Interviewer: The target is dynein light chain from Hanseniaspora, with this sequence: MTVNVSEIDPKISVKSSDLINDELEEYILKLVSKTMSNFSFENTNETDIAKDIKLDLDSYTQKNATKGYWCVVVGRNFGSYMSYEKGYFIHLCYSNISFQIFKMA

The starting minibinder is: SATAIIQGEGDIVIALTIPDADGKAYDVVLDIKEERENGKRIMKATAKVKDKNGKPVKARLEERFDPKTNTLTISLFIEDESN

Predicted starting complex, target first:
């Protein structure tokens, strides 16, 4: 029941997490890892990173009969103040890039 | 409409979906850029809004940046003419 973050990607650091289960957390971590490795090869485009993660998560949760839409915030040093659905928030870093990934309330 | 409050440095991107009361949904990308104006640090936002078919939708952004608190407040108003 425990997600091993370093086995998924040693560049990922989870700063805070309120996720309903480990399966969702593992999916998000693998998605971030894959997305960042693709873009680090061709110059980082933060707009595409945020869009790709958000759209993939929406599709994933729809397949699992979970309602609602994800919000993805990407930047180097930020905080955001938006209402989120309890059980659907994670704050992580990939190297020096910070992500807040959550479902809007 | 939607409101976001952002504190940060450098460029920030937000990708989200805003549901409408009529059951429609809009995919939104907010691009927040750090800029200098008269030697002062400011943050400006732009938005791209699309419906679920990928068609661009007209929207109005209201933004306010407070440099003392390093806080950008963004309000987005979607102006979908095909209600």
């Amino acid at each position: 029941m425990t997600v091993n973050v370093s086995e998924i990607d040693p560049k990922i650091s989870v700063k805070s997490s309120d996720l309903i289960n480990d399966e969702l957390e593992e999916y998000i971590l693998k998605l971030v890892s894959k997305t960042m490795s693709n873009f680090s090869f061709e110059n980082t485009n933060e707009t595409d990173i945020a869009k790709d993660i958000k759209l993939d998560l929406d599709s994933y949760t729809q397949k699992n009969a979970t309602k609602g839409y994800w919000c993805v915030v990407v930047g180097r040093n930020f905080g955001s103040y938006m209402s989120y659905e309890k059980g659907y928030f994670i704050h992580l870093c990939y190297s020096n890039i910070s992500f807040q990934i959550f479902k809007m309330a | 409409s939607a409101t976001a409050i952002i504190q940060g440095e450098g460029d920030i991107v937000i990708a989200l979906t805003i549901p409408d009361a009529d059951g429609k949904a809009y995919d939104v990308v907010l691009d927040i850029k750090e800029e200098r104006e008269n030697g002062k640090r400011i943050m400006k936002a732009t938005a791209k809004v699309k419906d679920k078919n990928g068609k661009p939708v007209k929207a109005r952004l209201e933004e306010r940046f407070d440099p003392k608190t390093n806080t950008l407040t963004i309000s987005l108003f979607i102006e979908d003419e095909s209600n």

Designer: Nothing here is measured in a lab; every structure and every effect is a computer prediction.

Interviewer: What happens to the mutant with E9V and G10F?

Designer: Predicted affinity falls sharply. In this binder loop, Val9 keeps the backbone hydrogen bond to target Asn77 and adds packing there, but Phe10 finds no lasting partner. Binder Ile12 gains contact with target Val73, while binder Ile6 leaves target Ser80. Replacing a flexible glycine may strain the loop, though either edit could be responsible. The parent sequence, meaning the best design so far, remains the starting one.

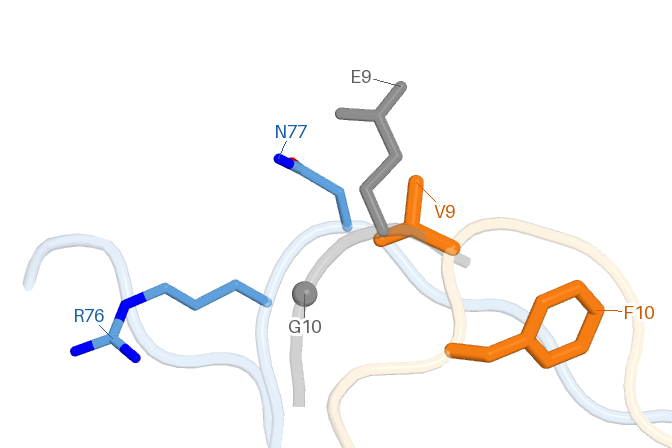
E9V and G10F near target Arg76 and Asn77, with old side chains gray, new ones orange and target residues blue. Throughout, dashed lines are the polar contacts of just the one model drawn; the description keeps to bonds found in a majority of the models.

Interviewer: What about D11Y, in the same loop?

Designer: It is expected to hurt badly. Asp11 only grazes the target, whereas Tyr11 lies against target Glu46, Gly75 and Arg76, hydrogen bonding to Glu46 and the Arg76 backbone. Meanwhile, binder Ile5 loses its backbone bond and packing with target Tyr81, and binder Ile6 loses target Ser80. Accommodating the ring seems to pull the binder's first strand away, costing more than it gains.

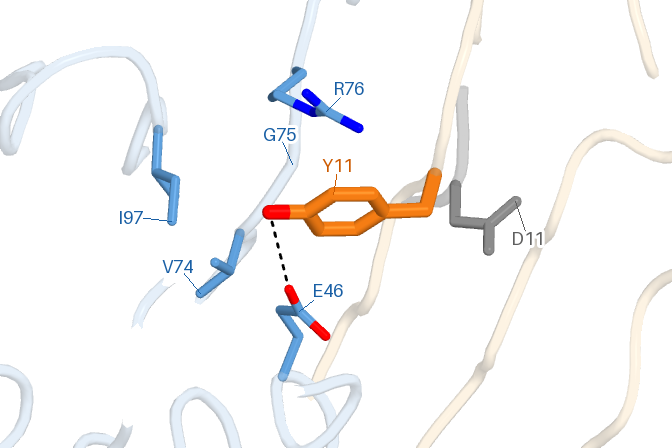
D11Y with target Glu46, Val74, Gly75, Arg76 and Ile97.

Interviewer: How does V13K fare?

Designer: Predicted affinity is essentially unchanged. Val13, on the binder's second strand, rests against target helix residues Glu46, Thr47 and Ala50. Lysine contacts target Asp48 instead and keeps the backbone bond to target Val74. Binder Ala15 picks up target Lys51, and binder Asp31 loses its hydrogen bond to target Thr47. The exchanges appear to cancel, and Val13 stays.

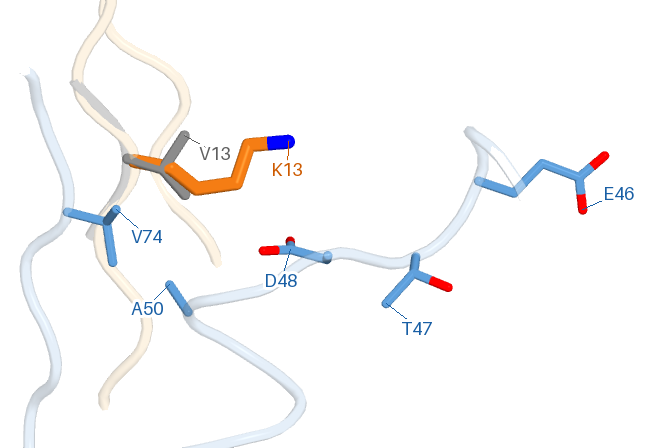
V13K with target Glu46, Thr47, Asp48, Ala50 and Val74.

Interviewer: And A15T with L16I, further along that strand?

Designer: The predicted effect is strongly negative, and the binder can no longer be placed reliably. In the parent sequence, Ala15 fits against target Ala50 and Lys54 and bonds to the backbone of target Val72, while Leu16 meets target Cys71 and Met104. Both replacements branch close to the backbone and might crowd this strand pairing, but their effects cannot be separated.

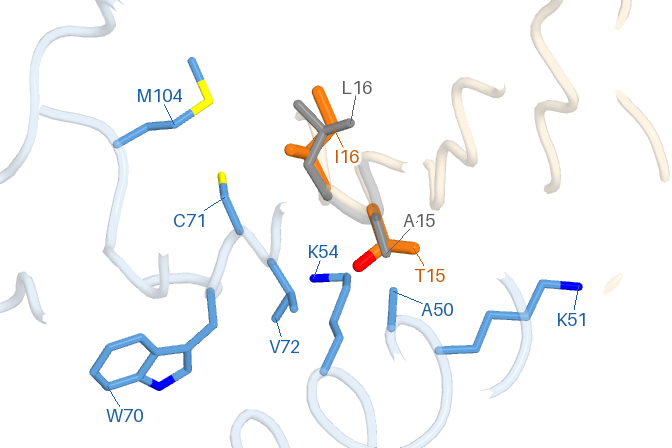
A15T and L16I with target Ala50, Lys54, Cys71, Val72 and Met104.

Interviewer: What do A25P and N70R do?

Designer: This mutant comes out ahead in the prediction and becomes the parent sequence. Pro25, on the binder's third strand, sits against target Tyr69 just as alanine does. Position 70, on the sixth strand, has no persistent target contact with either side chain. Proline might stiffen the backbone usefully, but the contacts do not explain the gain or assign it to either edit.

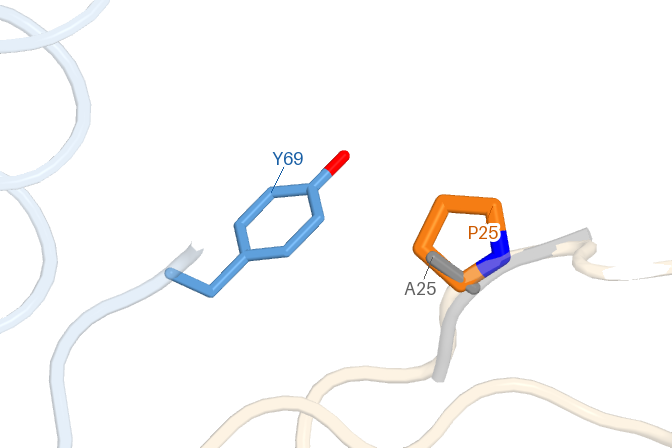
A25P beside target Tyr69.

Interviewer: How about I5W with G10E?

Designer: They are predicted to weaken binding greatly. Trp5, on the binder's first strand, retains the backbone bond to target Tyr81 but lacks isoleucine's packing against it. Binder Gln7 also loses its hydrogen bond to Tyr81, and binder Ile6 slips off target Ser80. Glu10 reaches target Arg76, which apparently cannot compensate. Both the bulky tryptophan and the loss of the loop glycine are suspects.

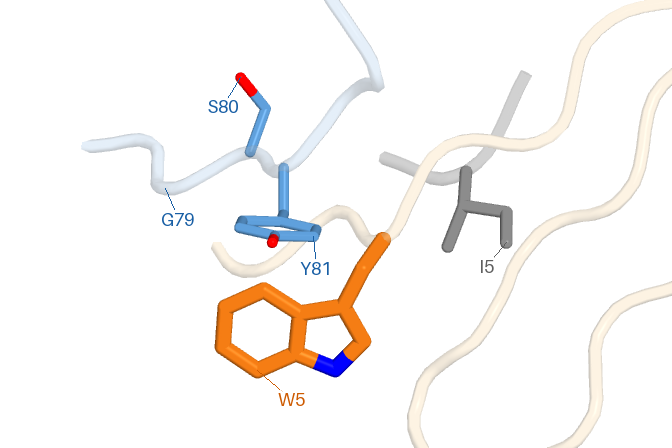
I5W with target Gly79, Ser80 and Tyr81.

Interviewer: What comes of I6V and K52A?

Designer: Predicted affinity holds steady, so neither is kept. Valine still covers target Ser80 from the binder's first strand, despite being one carbon smaller. In a binder loop, Ala52 gives up lysine's contact with target Tyr69, which suggests that this contact contributes little.

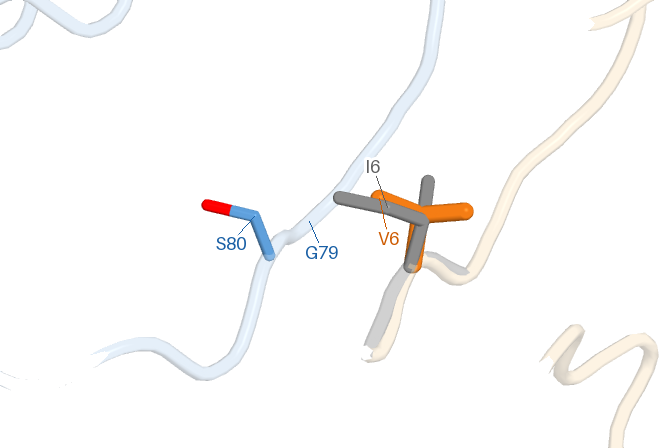
I6V beside target Gly79 and Ser80.

Interviewer: And the mutant carrying Q7S and A15R?

Designer: It comes out far behind in the prediction, with no dependable binding arrangement. Binder Gln7 normally bonds to the backbone of target Gly79, and both packs and hydrogen bonds with target Tyr81. Serine is probably too short to reach Tyr81. Arginine at 15 would bring bulk and positive charge close to target Lys51 and Lys54. Either could do the damage.

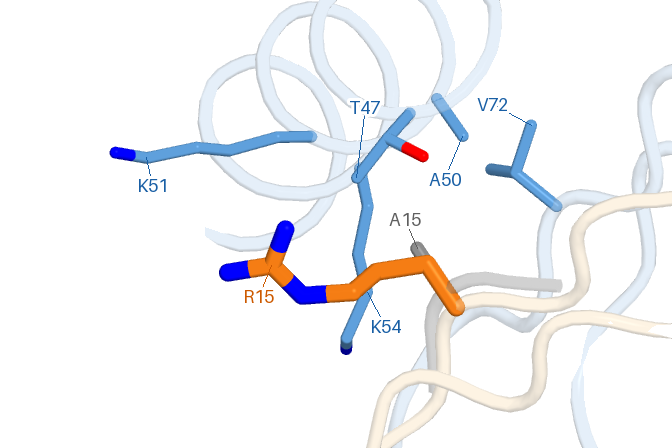
A15R with target Thr47, Ala50, Lys51, Lys54 and Val72.

Interviewer: What is the result for V13T with L16F?

Designer: Predicted affinity falls. Binder Thr13 keeps valine's contacts and adds a hydrogen bond to the backbone of target Thr47. Binder Phe16 meets target Cys71 and Met104, as leucine does. A rigid ring may fit less comfortably, or a hydroxyl may be costly to bury, but the contacts themselves reveal no cause.

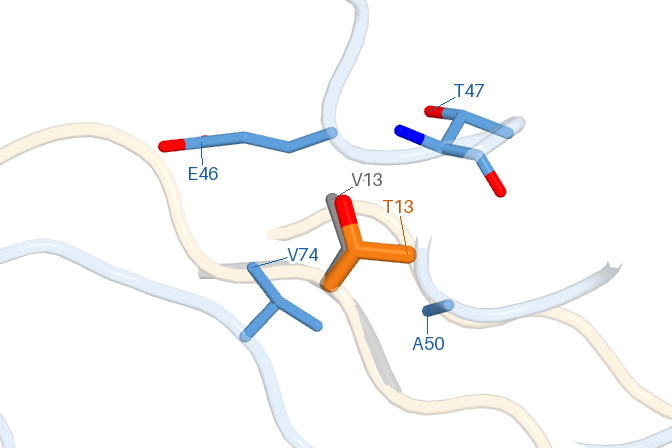
V13T with target Glu46, Thr47, Ala50 and Val74.

Interviewer: What does R41P do?

Designer: The predicted effect is neutral. Position 41, on the binder's fourth strand, makes no sustained contact with the target as either residue. Proline often disrupts strands, yet no cost shows at this interface. The parent sequence keeps arginine.

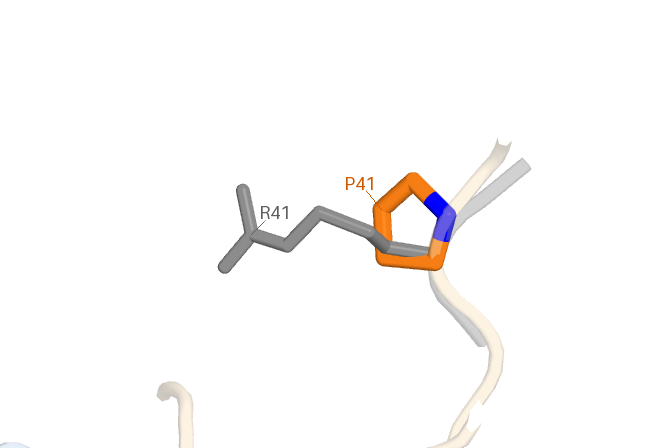
R41P, with no target residue close enough to draw.

Interviewer: How do I5V and E9G turn out?

Designer: The pair is expected to hurt. The binder's backbone bonds to target Tyr81 and Asn77 survive, but the shorter Val5 no longer packs against Tyr81, and binder Gln7 loses its hydrogen bond to that residue. This resembles the Trp5 mutant and hints that isoleucine has a suitable size, although a loop loosened by Gly9 could also contribute.

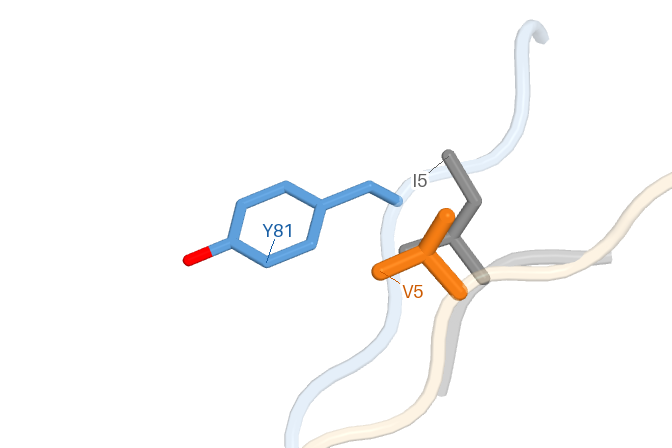
I5V beside target Tyr81.

Interviewer: And A15M by itself?

Designer: Predicted affinity barely moves, so alanine stays. Met15 preserves the backbone bond to target Val72 and the contacts with target Ala50 and Lys54, and it also reaches target Lys51. Binder Val13 loses Ala50 in exchange. The site evidently has room for a flexible, uncharged chain, so size alone seems unlikely to explain the Thr15 and Arg15 mutants.

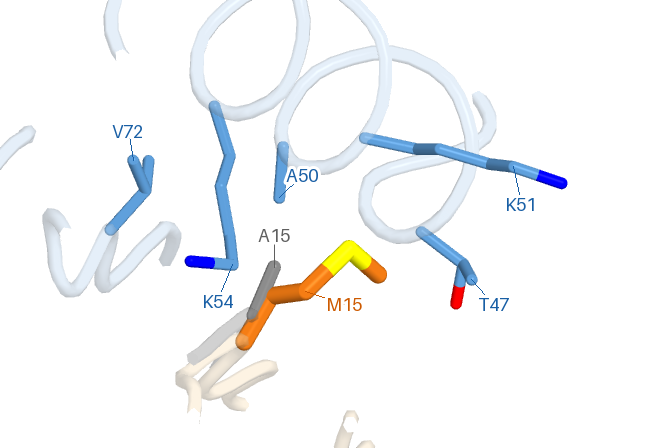
A15M with target Thr47, Ala50, Lys51, Lys54 and Val72.

Interviewer: What about I14V together with L16M?

Designer: They are predicted to strengthen binding, and both enter the parent sequence. On the binder's second strand, Val14 still meets target Val73, and Met16 still meets target Cys71 and Met104. Binder Glu9 gains packing against target Asn77. Flexible methionine may settle onto this nonpolar patch more easily than leucine, isoleucine or phenylalanine, but the smaller valine could equally account for the gain.

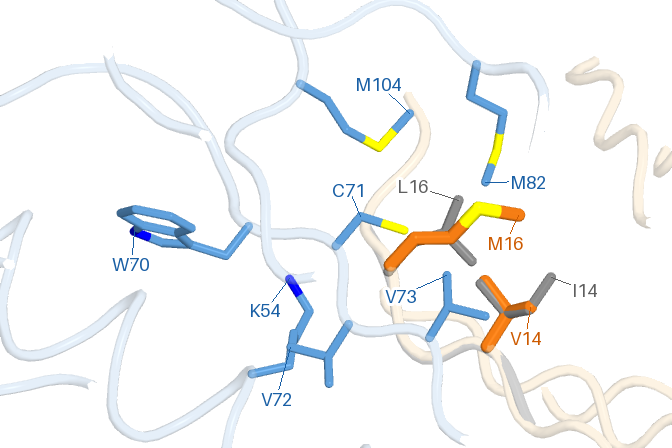
I14V and L16M with target Cys71, Val73, Met82 and Met104.

Interviewer: What happens with K52L?

Designer: The prediction shows no real difference, and lysine stays. Leucine only brushes target Tyr69, where the longer lysine lies against it. As with alanine, the binder seems to manage without this loop contact.

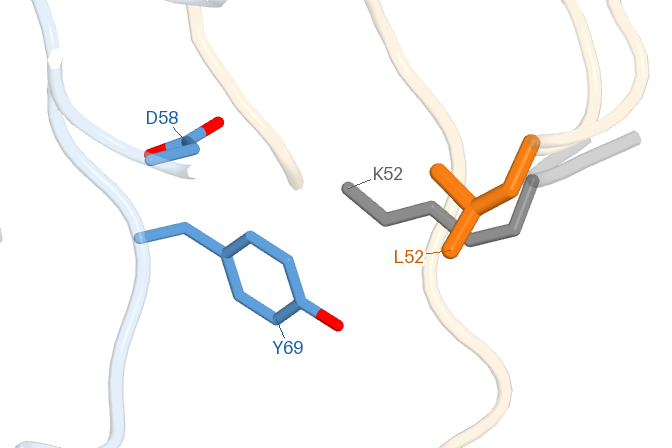
K52L near target Asp58 and Tyr69.

Interviewer: And I5E?

Designer: The predicted effect is negative. Glu5 keeps both the backbone bond and the packing with target Tyr81, so lost contact is not the explanation. A charged group is plausibly a poorer neighbor for the aromatic ring than isoleucine's hydrocarbon. Binder Lys50 also comes near target Lys51, a possible repulsion. As a lone edit, this gives direct support for keeping Ile5.

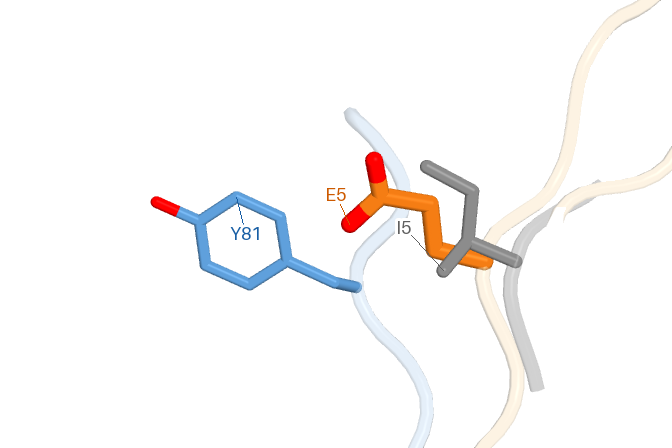
I5E beside target Tyr81.

Interviewer: How does the mutant with D27E and K52E do?

Designer: It comes out level in the prediction and is not adopted. On the binder's third strand, the longer Glu27 forms a salt bridge with target Lys54 but, like aspartate, remains close to the negative target Asp58. Glu52 lets go of target Tyr69, and binder Ala15 gains target Lys51. An exposed salt bridge may be worth little, especially beside a like charge.

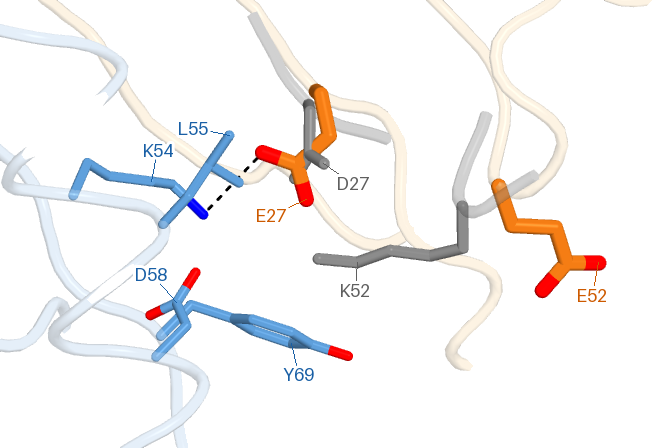
D27E and K52E with target Lys54, Leu55, Asp58 and Tyr69.

Interviewer: What is the effect of V14L?

Designer: Predicted affinity stays about the same, and valine is retained. Binder Leu14 rests on target Val73 just as valine does. The position appears to accept different aliphatic side chains, which modestly favors Met16 as the source of the earlier gain without proving it.

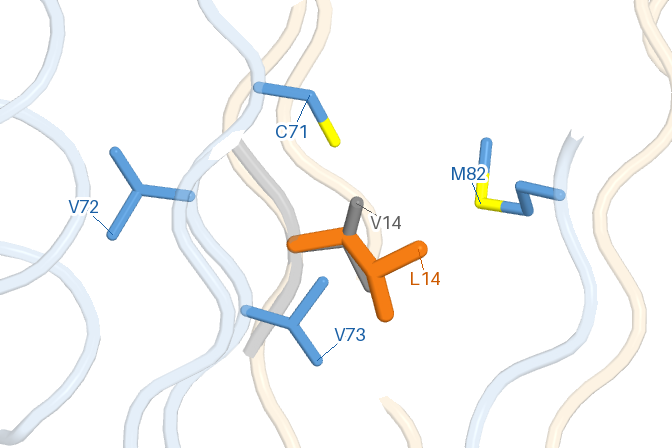
V14L with target Cys71, Val72, Val73 and Met82.

Interviewer: And I18A?

Designer: Predicted affinity rises, and the edit joins the parent sequence. Neither residue at this second-strand position holds a contact with the target, but nearby binder Met16 now reaches target Met82. The benefit is probably indirect: removing bulk may let the strand or the methionine settle more closely.

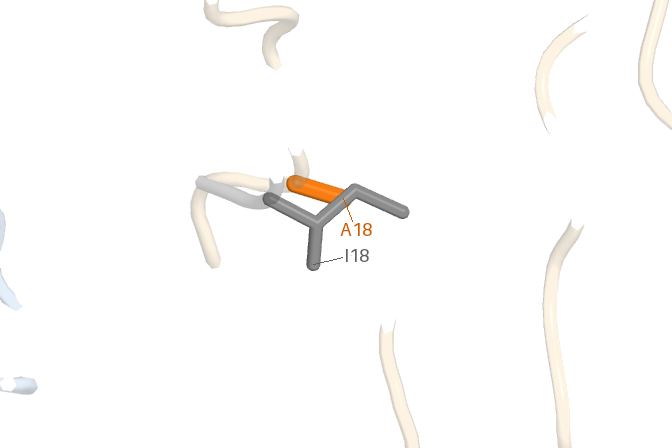
I18A, with no target residue close enough to draw.

Interviewer: Which design is best overall?

Designer: The one carrying I14V, L16M, I18A, A25P and N70R. Its interface is modelled with confidence, and it comes out far ahead of the starting design in the prediction. Its sequence is: SATAIIQGEGDIVVAMTAPDADGKPYDVVLDIKEERENGKRIMKATAKVKDKNGKPVKARLEERFDPKTRTLTISLFIEDESN

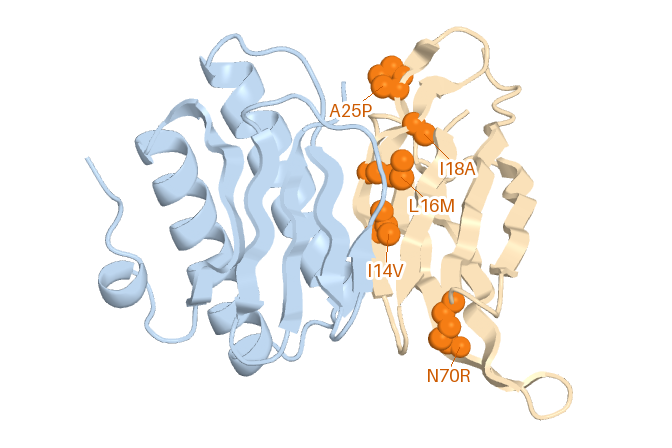
The final complex, with the target pale blue, the binder pale orange and side chains that differ from the start as orange spheres.

Interviewer: So what does this target want from a binder?

Designer: The predictions favor two binder strands held by backbone hydrogen bonds. Binder positions 5 and 7, with loop position 9, pair with target Tyr81, Gly79 and Asn77, while positions 13 and 15 pair with target Val74 and Val72.

On the first strand, they favor isoleucine at 5 and glutamine at 7 against target Tyr81, with isoleucine or valine at 6 over target Ser80. On the second, binder Ile12 covers target Phe78, valine or leucine at 14 covers target Val73, and flexible Met16 meets target Cys71, Met82 and Met104, helped by a small residue at 18. Facing the target helix, position 13 accepts valine or lysine, and 15 accepts alanine or methionine. Binder Thr17 and Asp31 supply hydrogen bonds to target Lys54 and Thr47, and binder Pro25 rests on target Tyr69. Binder positions 41 and 52 look tolerant.

The predictions argue against glutamate at binder position 5 and tyrosine at 11. With less certainty, because the edits come in pairs, they also discourage resizing Ile5, replacing Gly10, shortening Gln7, threonine or arginine at 15, and isoleucine or phenylalanine at 16. Above all, they favor keeping both strands seated over adding contacts that displace one.